# Antibody substitutions against a HigA family antidote protein

The binder, an antibody Fv, covered a surface of short helices and connecting loops on a HigA family addiction module antidote protein from a Gammaproteobacteria bacterium. All structures and binding changes here came from computer modelling, and none was measured.

Target sequence: MKNKLNPVHPGEILKEELRERGLSATALAQSLDLPVHLITSILSKQTQITLETAILLSQFFHTSPHFWLNLQESWRIRQAENRLNLSRSIDFDL

Starting binder: VH: QVQLVQSGAEVKKPGSSVKVSCRASGGTFSNSNISWVRQAPGQGLEWMGGILPIVGRAHYAQKFQGRVTITADASTSTAYMELSSLRSEDTAVYYCARLEEKYSDSSYYPKSFNIYWGQGTLVTVSS VL: AIRMTQSPSSVSASVGDRVTITCRASQSISSYLAWYQQKPGKAPKLLIYSASSLQSGVPSRFSGSGSGTDFTLTISSLQPEDFATYYCQQLFNPRYTFGPGTKVDIK

Numbering runs sequentially along each chain, without an antibody numbering scheme. Binder residues are marked heavy or light, and the others belong to the target. Each variant was made from, and compared with, the reference, meaning the best design up to that point.

## 1. Heavy 103, light 32 and light 92

When introduced together, heavy tyrosine 103 to lysine, light tyrosine 32 to histidine and light phenylalanine 92 to tryptophan greatly impaired predicted binding. Heavy Tyr103 had rested against Leu18 and Ser24. The light aromatics had lain around Val36 and His37, with light Tyr32 also hydrogen bonding to Thr40. The variant could not be placed reliably, and no single substitution could be blamed.

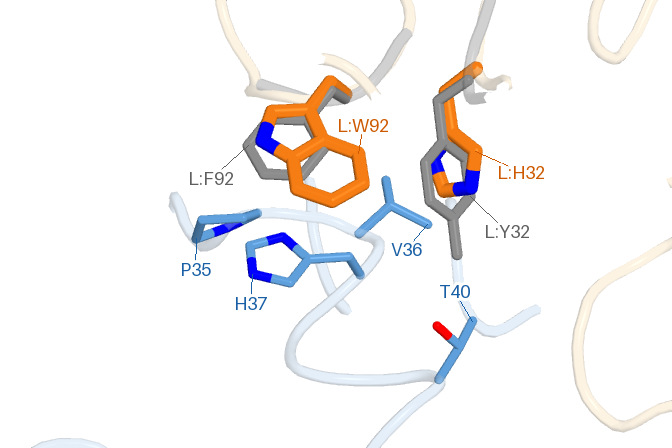
Light phenylalanine 92 to tryptophan and tyrosine 32 to histidine near Pro35, Val36, His37 and Thr40, with old side chains gray, new ones orange and target residues blue. These views use one predicted model apiece and draw its polar contacts as dashes; the discussion ignores those that don't recur across predictions.

## 2. Heavy 31

Heavy asparagine 31 to aspartate modified CDR-H1, and predicted affinity fell sharply. The asparagine had hydrogen bonded to the Arg21 backbone and touched Gly22 and Leu23. No dependable complex emerged, but aspartate lacks the amide hydrogen donor and may have put a charge beside backbone carbonyls.

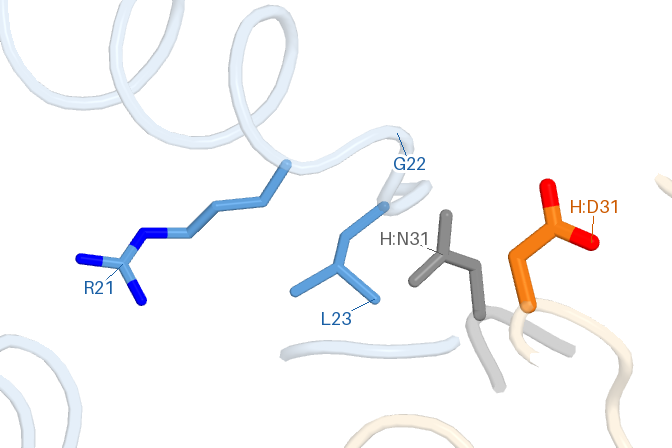
Heavy asparagine 31 to aspartate near Arg21, Gly22 and Leu23.

## 3. Heavy 33

In the screen, heavy asparagine 33 to phenylalanine was predicted to weaken binding. This CDR-H1 asparagine had sat against Ala27 and hydrogen bonded to Gln30. The new arrangement was uncertain, though a bulky, nonpolar ring plausibly fitted this polar spot poorly.

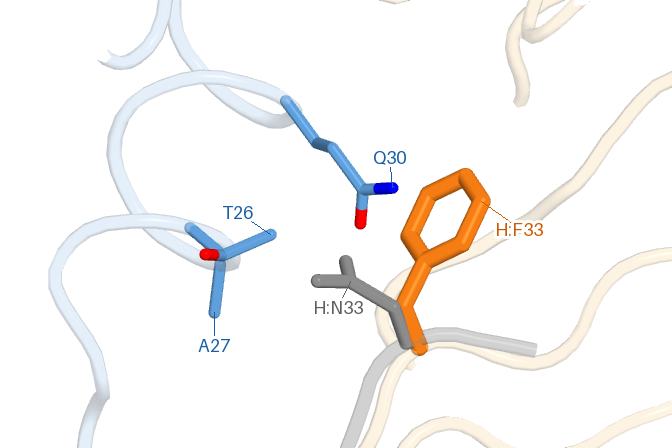
Heavy asparagine 33 to phenylalanine near Thr26, Ala27 and Gln30.

## 4. Light 95

Once in the binder, light arginine 95 to lysine impaired modelled binding. The CDR-L3 arginine had formed a salt bridge with Asp33, and the variant's position was left unclear. Since lysine kept the charge, arginine's reach or its broad guanidinium group probably mattered.

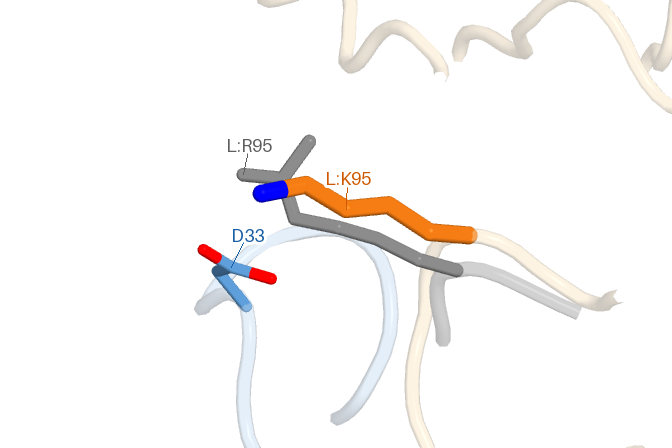
Light arginine 95 to lysine near Asp33.

## 5. Heavy 108

With heavy tyrosine 108 to isoleucine, predicted affinity held about steady. Both side chains leaned on Thr40 from CDR-H3, suggesting that this contact needed no ring. Elsewhere, heavy Glu101 lost its hydrogen bond to Ser24 without evident net cost. The reference was kept.

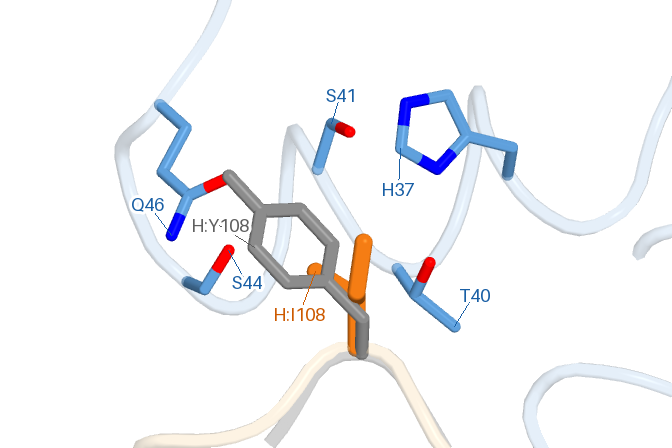
Heavy tyrosine 108 to isoleucine near His37, Thr40 and Ser44.

## 6. Heavy 108, light 91 and light 94

Heavy tyrosine 108 to serine, light leucine 91 to glycine and light proline 94 to glycine were together predicted to weaken binding severely. Light Pro94 had nestled against Gln30, Asp33 and Leu34, while light Leu91 only grazed Val36. No trustworthy structure resulted. All three removed bulk, and the glycines may have loosened CDR-L3, but their effects could not be separated.

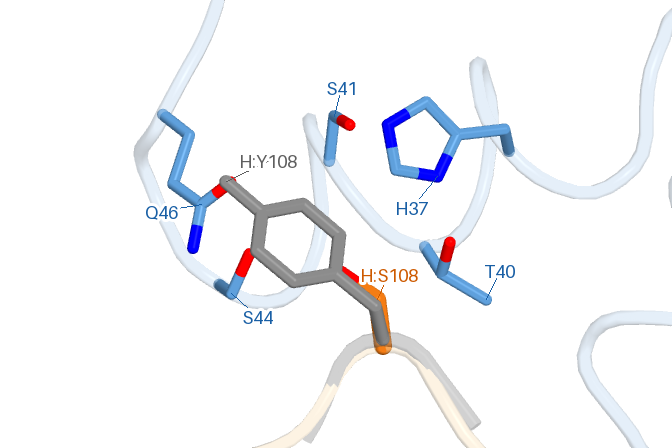
Heavy tyrosine 108 to serine near His37, Thr40 and Ser44.

## 7. Heavy 33, 103 and 105

When combined, heavy asparagine 33 to glutamine, tyrosine 103 to phenylalanine and aspartate 105 to tryptophan improved predicted binding, and this variant became the reference.

Heavy Asp105 had only skimmed Lys15 and Arg19, whereas the tryptophan lay against both and against Leu18 and Leu43. An indole suits such a surface of leucines and the aliphatic stems of basic residues. Heavy Phe103 kept Ser24 and exchanged Leu18 for Ala25 and Leu43. Heavy Gln33 still touched Gln30, but lost the hydrogen bond and the Ala27 contact.

Heavy Asn31, Leu52 and Leu99 also stopped packing against Gly22, Leu23 and Thr26, respectively. Broader nonpolar burial by CDR-H3 may have outweighed these losses, although none of the substitutions was tested alone.

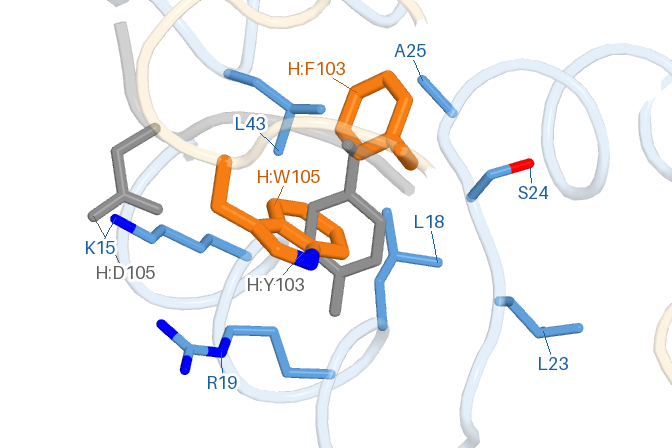
Heavy tyrosine 103 to phenylalanine and aspartate 105 to tryptophan near Lys15, Leu18, Arg19, Ser24, Ala25 and Leu43.

## 8. Light 96

The binder was modified by light tyrosine 96 to leucine, and its computed affinity dropped steeply. The tyrosine had only brushed Thr26 and Gln30, and the variant gave no reliable complex, so contacts did not explain the result. The ring may have supported neighboring loops.

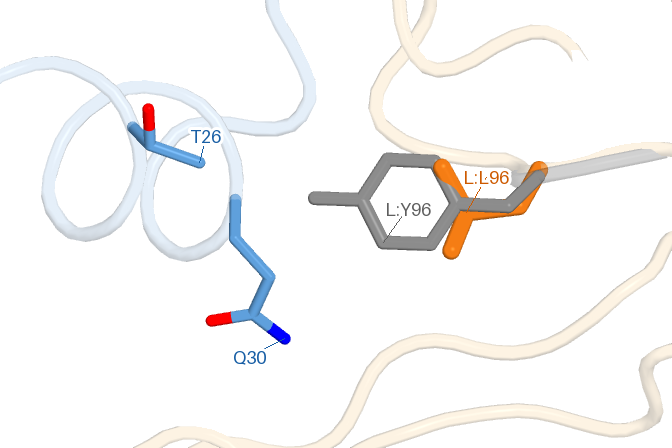
Light tyrosine 96 to leucine, overlaid on the reference, near Thr26 and Gln30.

## 9. Heavy 52

Heavy leucine 52 to glycine was predicted to weaken binding greatly. The CDR-H2 leucine had pressed against Ala27, while glycine made only glancing contact with Gln30 and Ser31. Heavy Pro53 gained contacts with Leu23 and Ala27, and heavy Ile54 with Leu23, apparently without making up for the missing side chain.

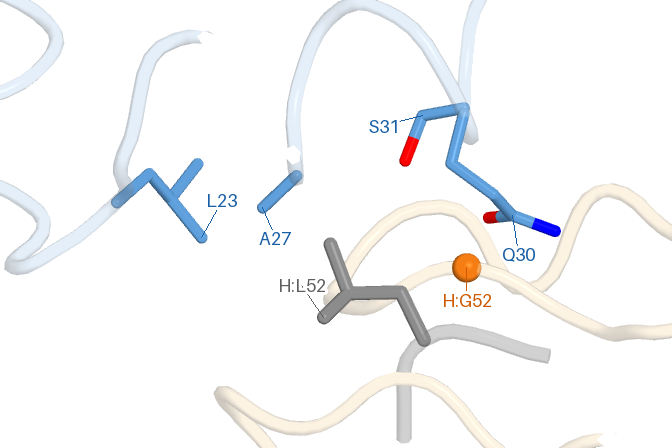
Heavy leucine 52 to glycine near Leu23, Ala27, Gln30 and Ser31.

## 10. Heavy 101

Introducing heavy glutamate 101 to histidine badly impaired modelled binding. From CDR-H3, the glutamate had hydrogen bonded to Ser24 and Thr26 at the start of a helix, where negative charge is often favorable. The variant's placement was uncertain, but histidine probably could not reproduce that pairing.

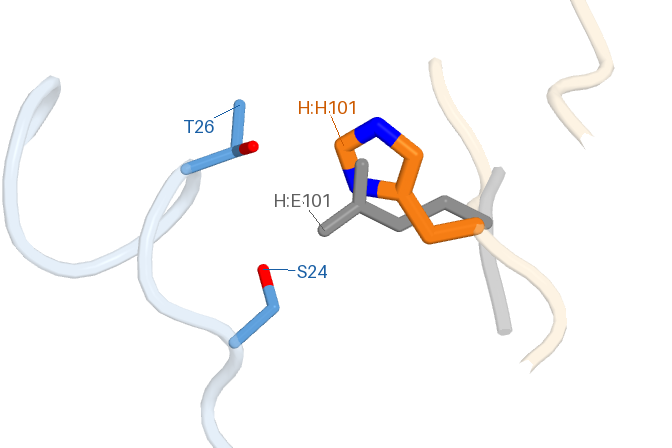
Heavy glutamate 101 to histidine, overlaid on the reference, near Ser24 and Thr26.

## 11. Heavy 103

With heavy phenylalanine 103 to arginine, expected affinity fell a long way. The ring had covered Ser24, Ala25 and Leu43, an uncharged patch. No firm structure was obtained, though burying a positive charge there would likely have been costly.

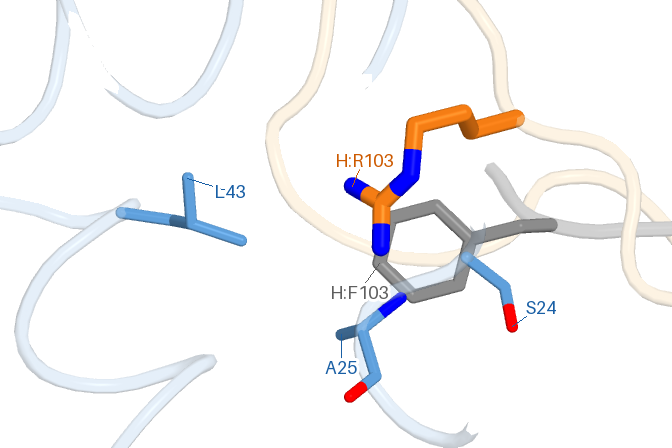
Heavy phenylalanine 103 to arginine near Ser24, Ala25 and Leu43.

## 12. Heavy 103

Heavy phenylalanine 103 to tryptophan was predicted to leave binding essentially unchanged. The indole kept Ser24 and Ala25 and traded Leu43 for Thr40. The site seemed to accept a larger aromatic without rewarding it, so phenylalanine stayed.

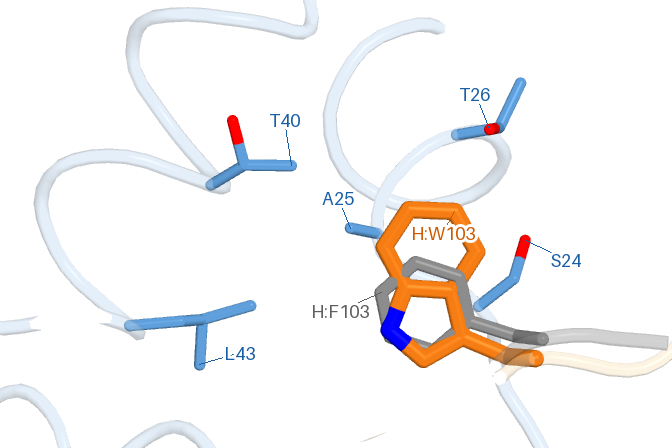
Heavy phenylalanine 103 to tryptophan near Ser24, Ala25, Thr40 and Leu43.

## 13. Heavy 52

When introduced, heavy leucine 52 to alanine strongly impaired predicted binding, and the complex could not be modelled with confidence. Alanine is less flexible than glycine yet also fared poorly, which pointed to leucine's bulk against Ala27 as the missing feature.

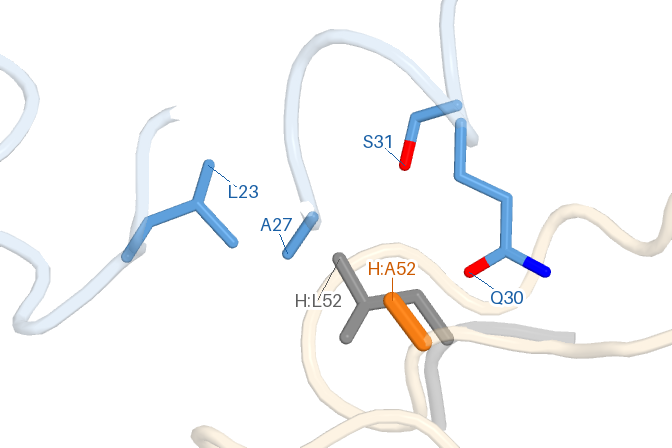
Heavy leucine 52 to alanine near Leu23, Ala27, Gln30 and Ser31.

## 14. Heavy 103, heavy 108 and light 94

Heavy phenylalanine 103 to leucine, heavy tyrosine 108 to phenylalanine and light proline 94 to threonine were made together, and predicted affinity fell heavily. In this reference, heavy Tyr108 had touched Leu43 and Ser44 and hydrogen bonded to the Leu43 backbone. The variant removed its hydroxyl, the ring over Ala25 and the proline beside Leu34. Without a reliable structure, any of these remained a possible cause.

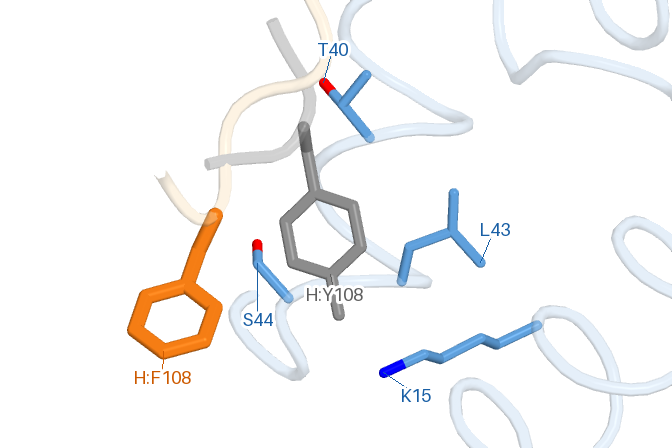
Heavy tyrosine 108 to phenylalanine, overlaid on the reference, near Thr40, Leu43 and Ser44.

## 15. Light 32

Light tyrosine 32 to phenylalanine was predicted to make little difference to binding. Both rings sat against Val36 and His37 from CDR-L1. The starting design's hydrogen bond to Thr40 was already absent in the reference, which probably made the hydroxyl dispensable. Tyrosine was retained.

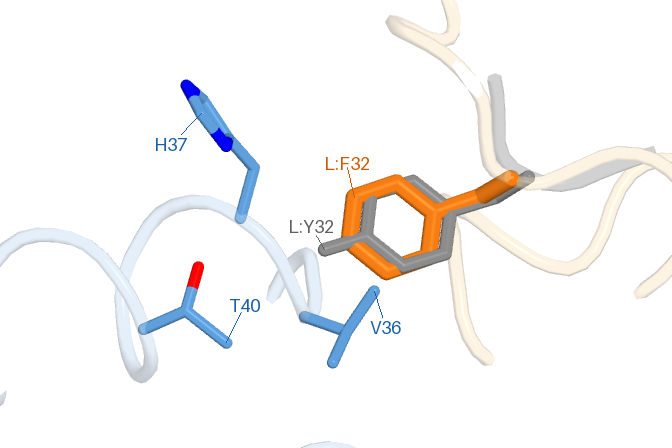
Light tyrosine 32 to phenylalanine near Val36, His37 and Thr40.

## 16. Heavy 31, 103 and 105

Introduced together, heavy asparagine 31 to aspartate, phenylalanine 103 to proline and tryptophan 105 to serine severely impaired computed binding. Heavy Asn31 had been hydrogen bonding to the Gly22 backbone, and the two rings had covered the patch around Leu18 and Leu43. No dependable complex formed. Losing both rings was plausibly costly, but the aspartate had already hurt by itself in the starting design.

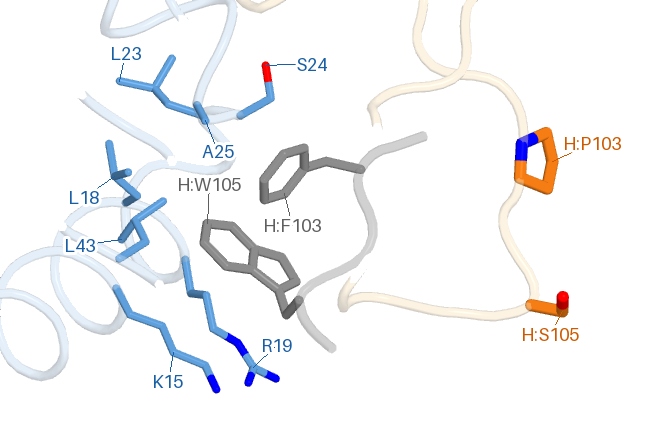
Heavy tryptophan 105 to serine and phenylalanine 103 to proline, overlaid on the reference, near Lys15, Leu18, Arg19, Ala25 and Leu43.

## 17. Light 92

Light phenylalanine 92 to aspartate modified CDR-L3, and predicted affinity rose substantially. The aspartate preserved the contacts with Pro35 and His37 and the backbone-to-backbone hydrogen bond with Val36. It added hydrogen bonds to the backbones of Val36 and His37 and to the His37 side chain. These residues begin a helix, so the carboxylate probably capped exposed backbone NH groups, which a phenyl ring cannot do. This variant became the reference.

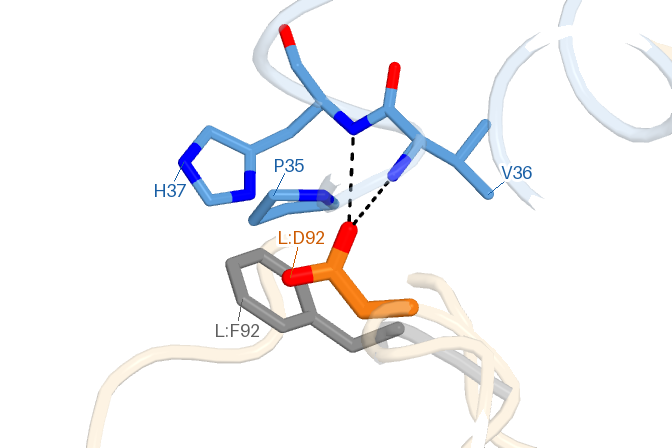
Light phenylalanine 92 to aspartate near Pro35, Val36 and His37.

## The final design and what the predictions favored

Variant 17 was the best overall, with a confidently modelled interface and much stronger predicted binding than the starting design. It carried heavy Gln33, Phe103 and Trp105, plus light Asp92.

Final binder: VH: QVQLVQSGAEVKKPGSSVKVSCRASGGTFSNSQISWVRQAPGQGLEWMGGILPIVGRAHYAQKFQGRVTITADASTSTAYMELSSLRSEDTAVYYCARLEEKFSWSSYYPKSFNIYWGQGTLVTVSS VL: AIRMTQSPSSVSASVGDRVTITCRASQSISSYLAWYQQKPGKAPKLLIYSASSLQSGVPSRFSGSGSGTDFTLTISSLQPEDFATYYCQQLDNPRYTFGPGTKVDIK

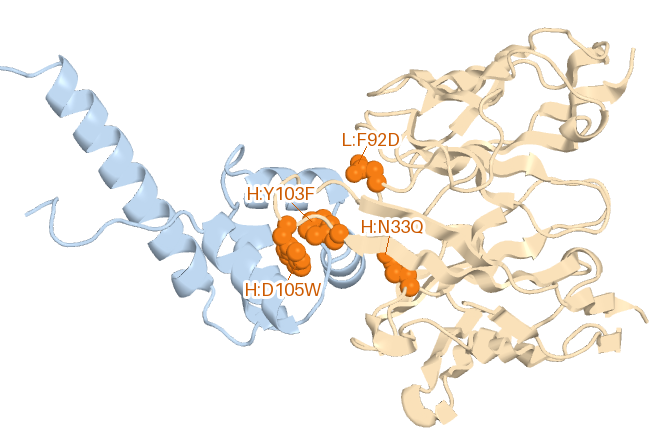
The final complex, with the target pale blue, the binder pale orange and side chains that differ from the start as orange spheres.

The predictions favored acidic side chains at two helix starts: light Asp92 at Val36 and His37, and heavy Glu101 at Ser24 and Thr26. They preferred arginine at light 95 for Asp33, leucine's bulk at heavy 52 against Ala27, and an aromatic at heavy 103 over Ser24 and Ala25. Heavy Trp105 across Lys15, Leu18 and Arg19, heavy Gln33 at Gln30 and light Pro94 beside Leu34 were supported only by combined variants. Light 32 accepted tyrosine or phenylalanine, and heavy 108 tolerated isoleucine in the starting design.

The substitutions to avoid, according to the predictions, were aspartate at heavy 31, phenylalanine at heavy 33, tiny residues at heavy 52, histidine at heavy 101, arginine at heavy 103 and lysine at light 95. They also argued against leucine in place of light Tyr96, however little that ring touched the target.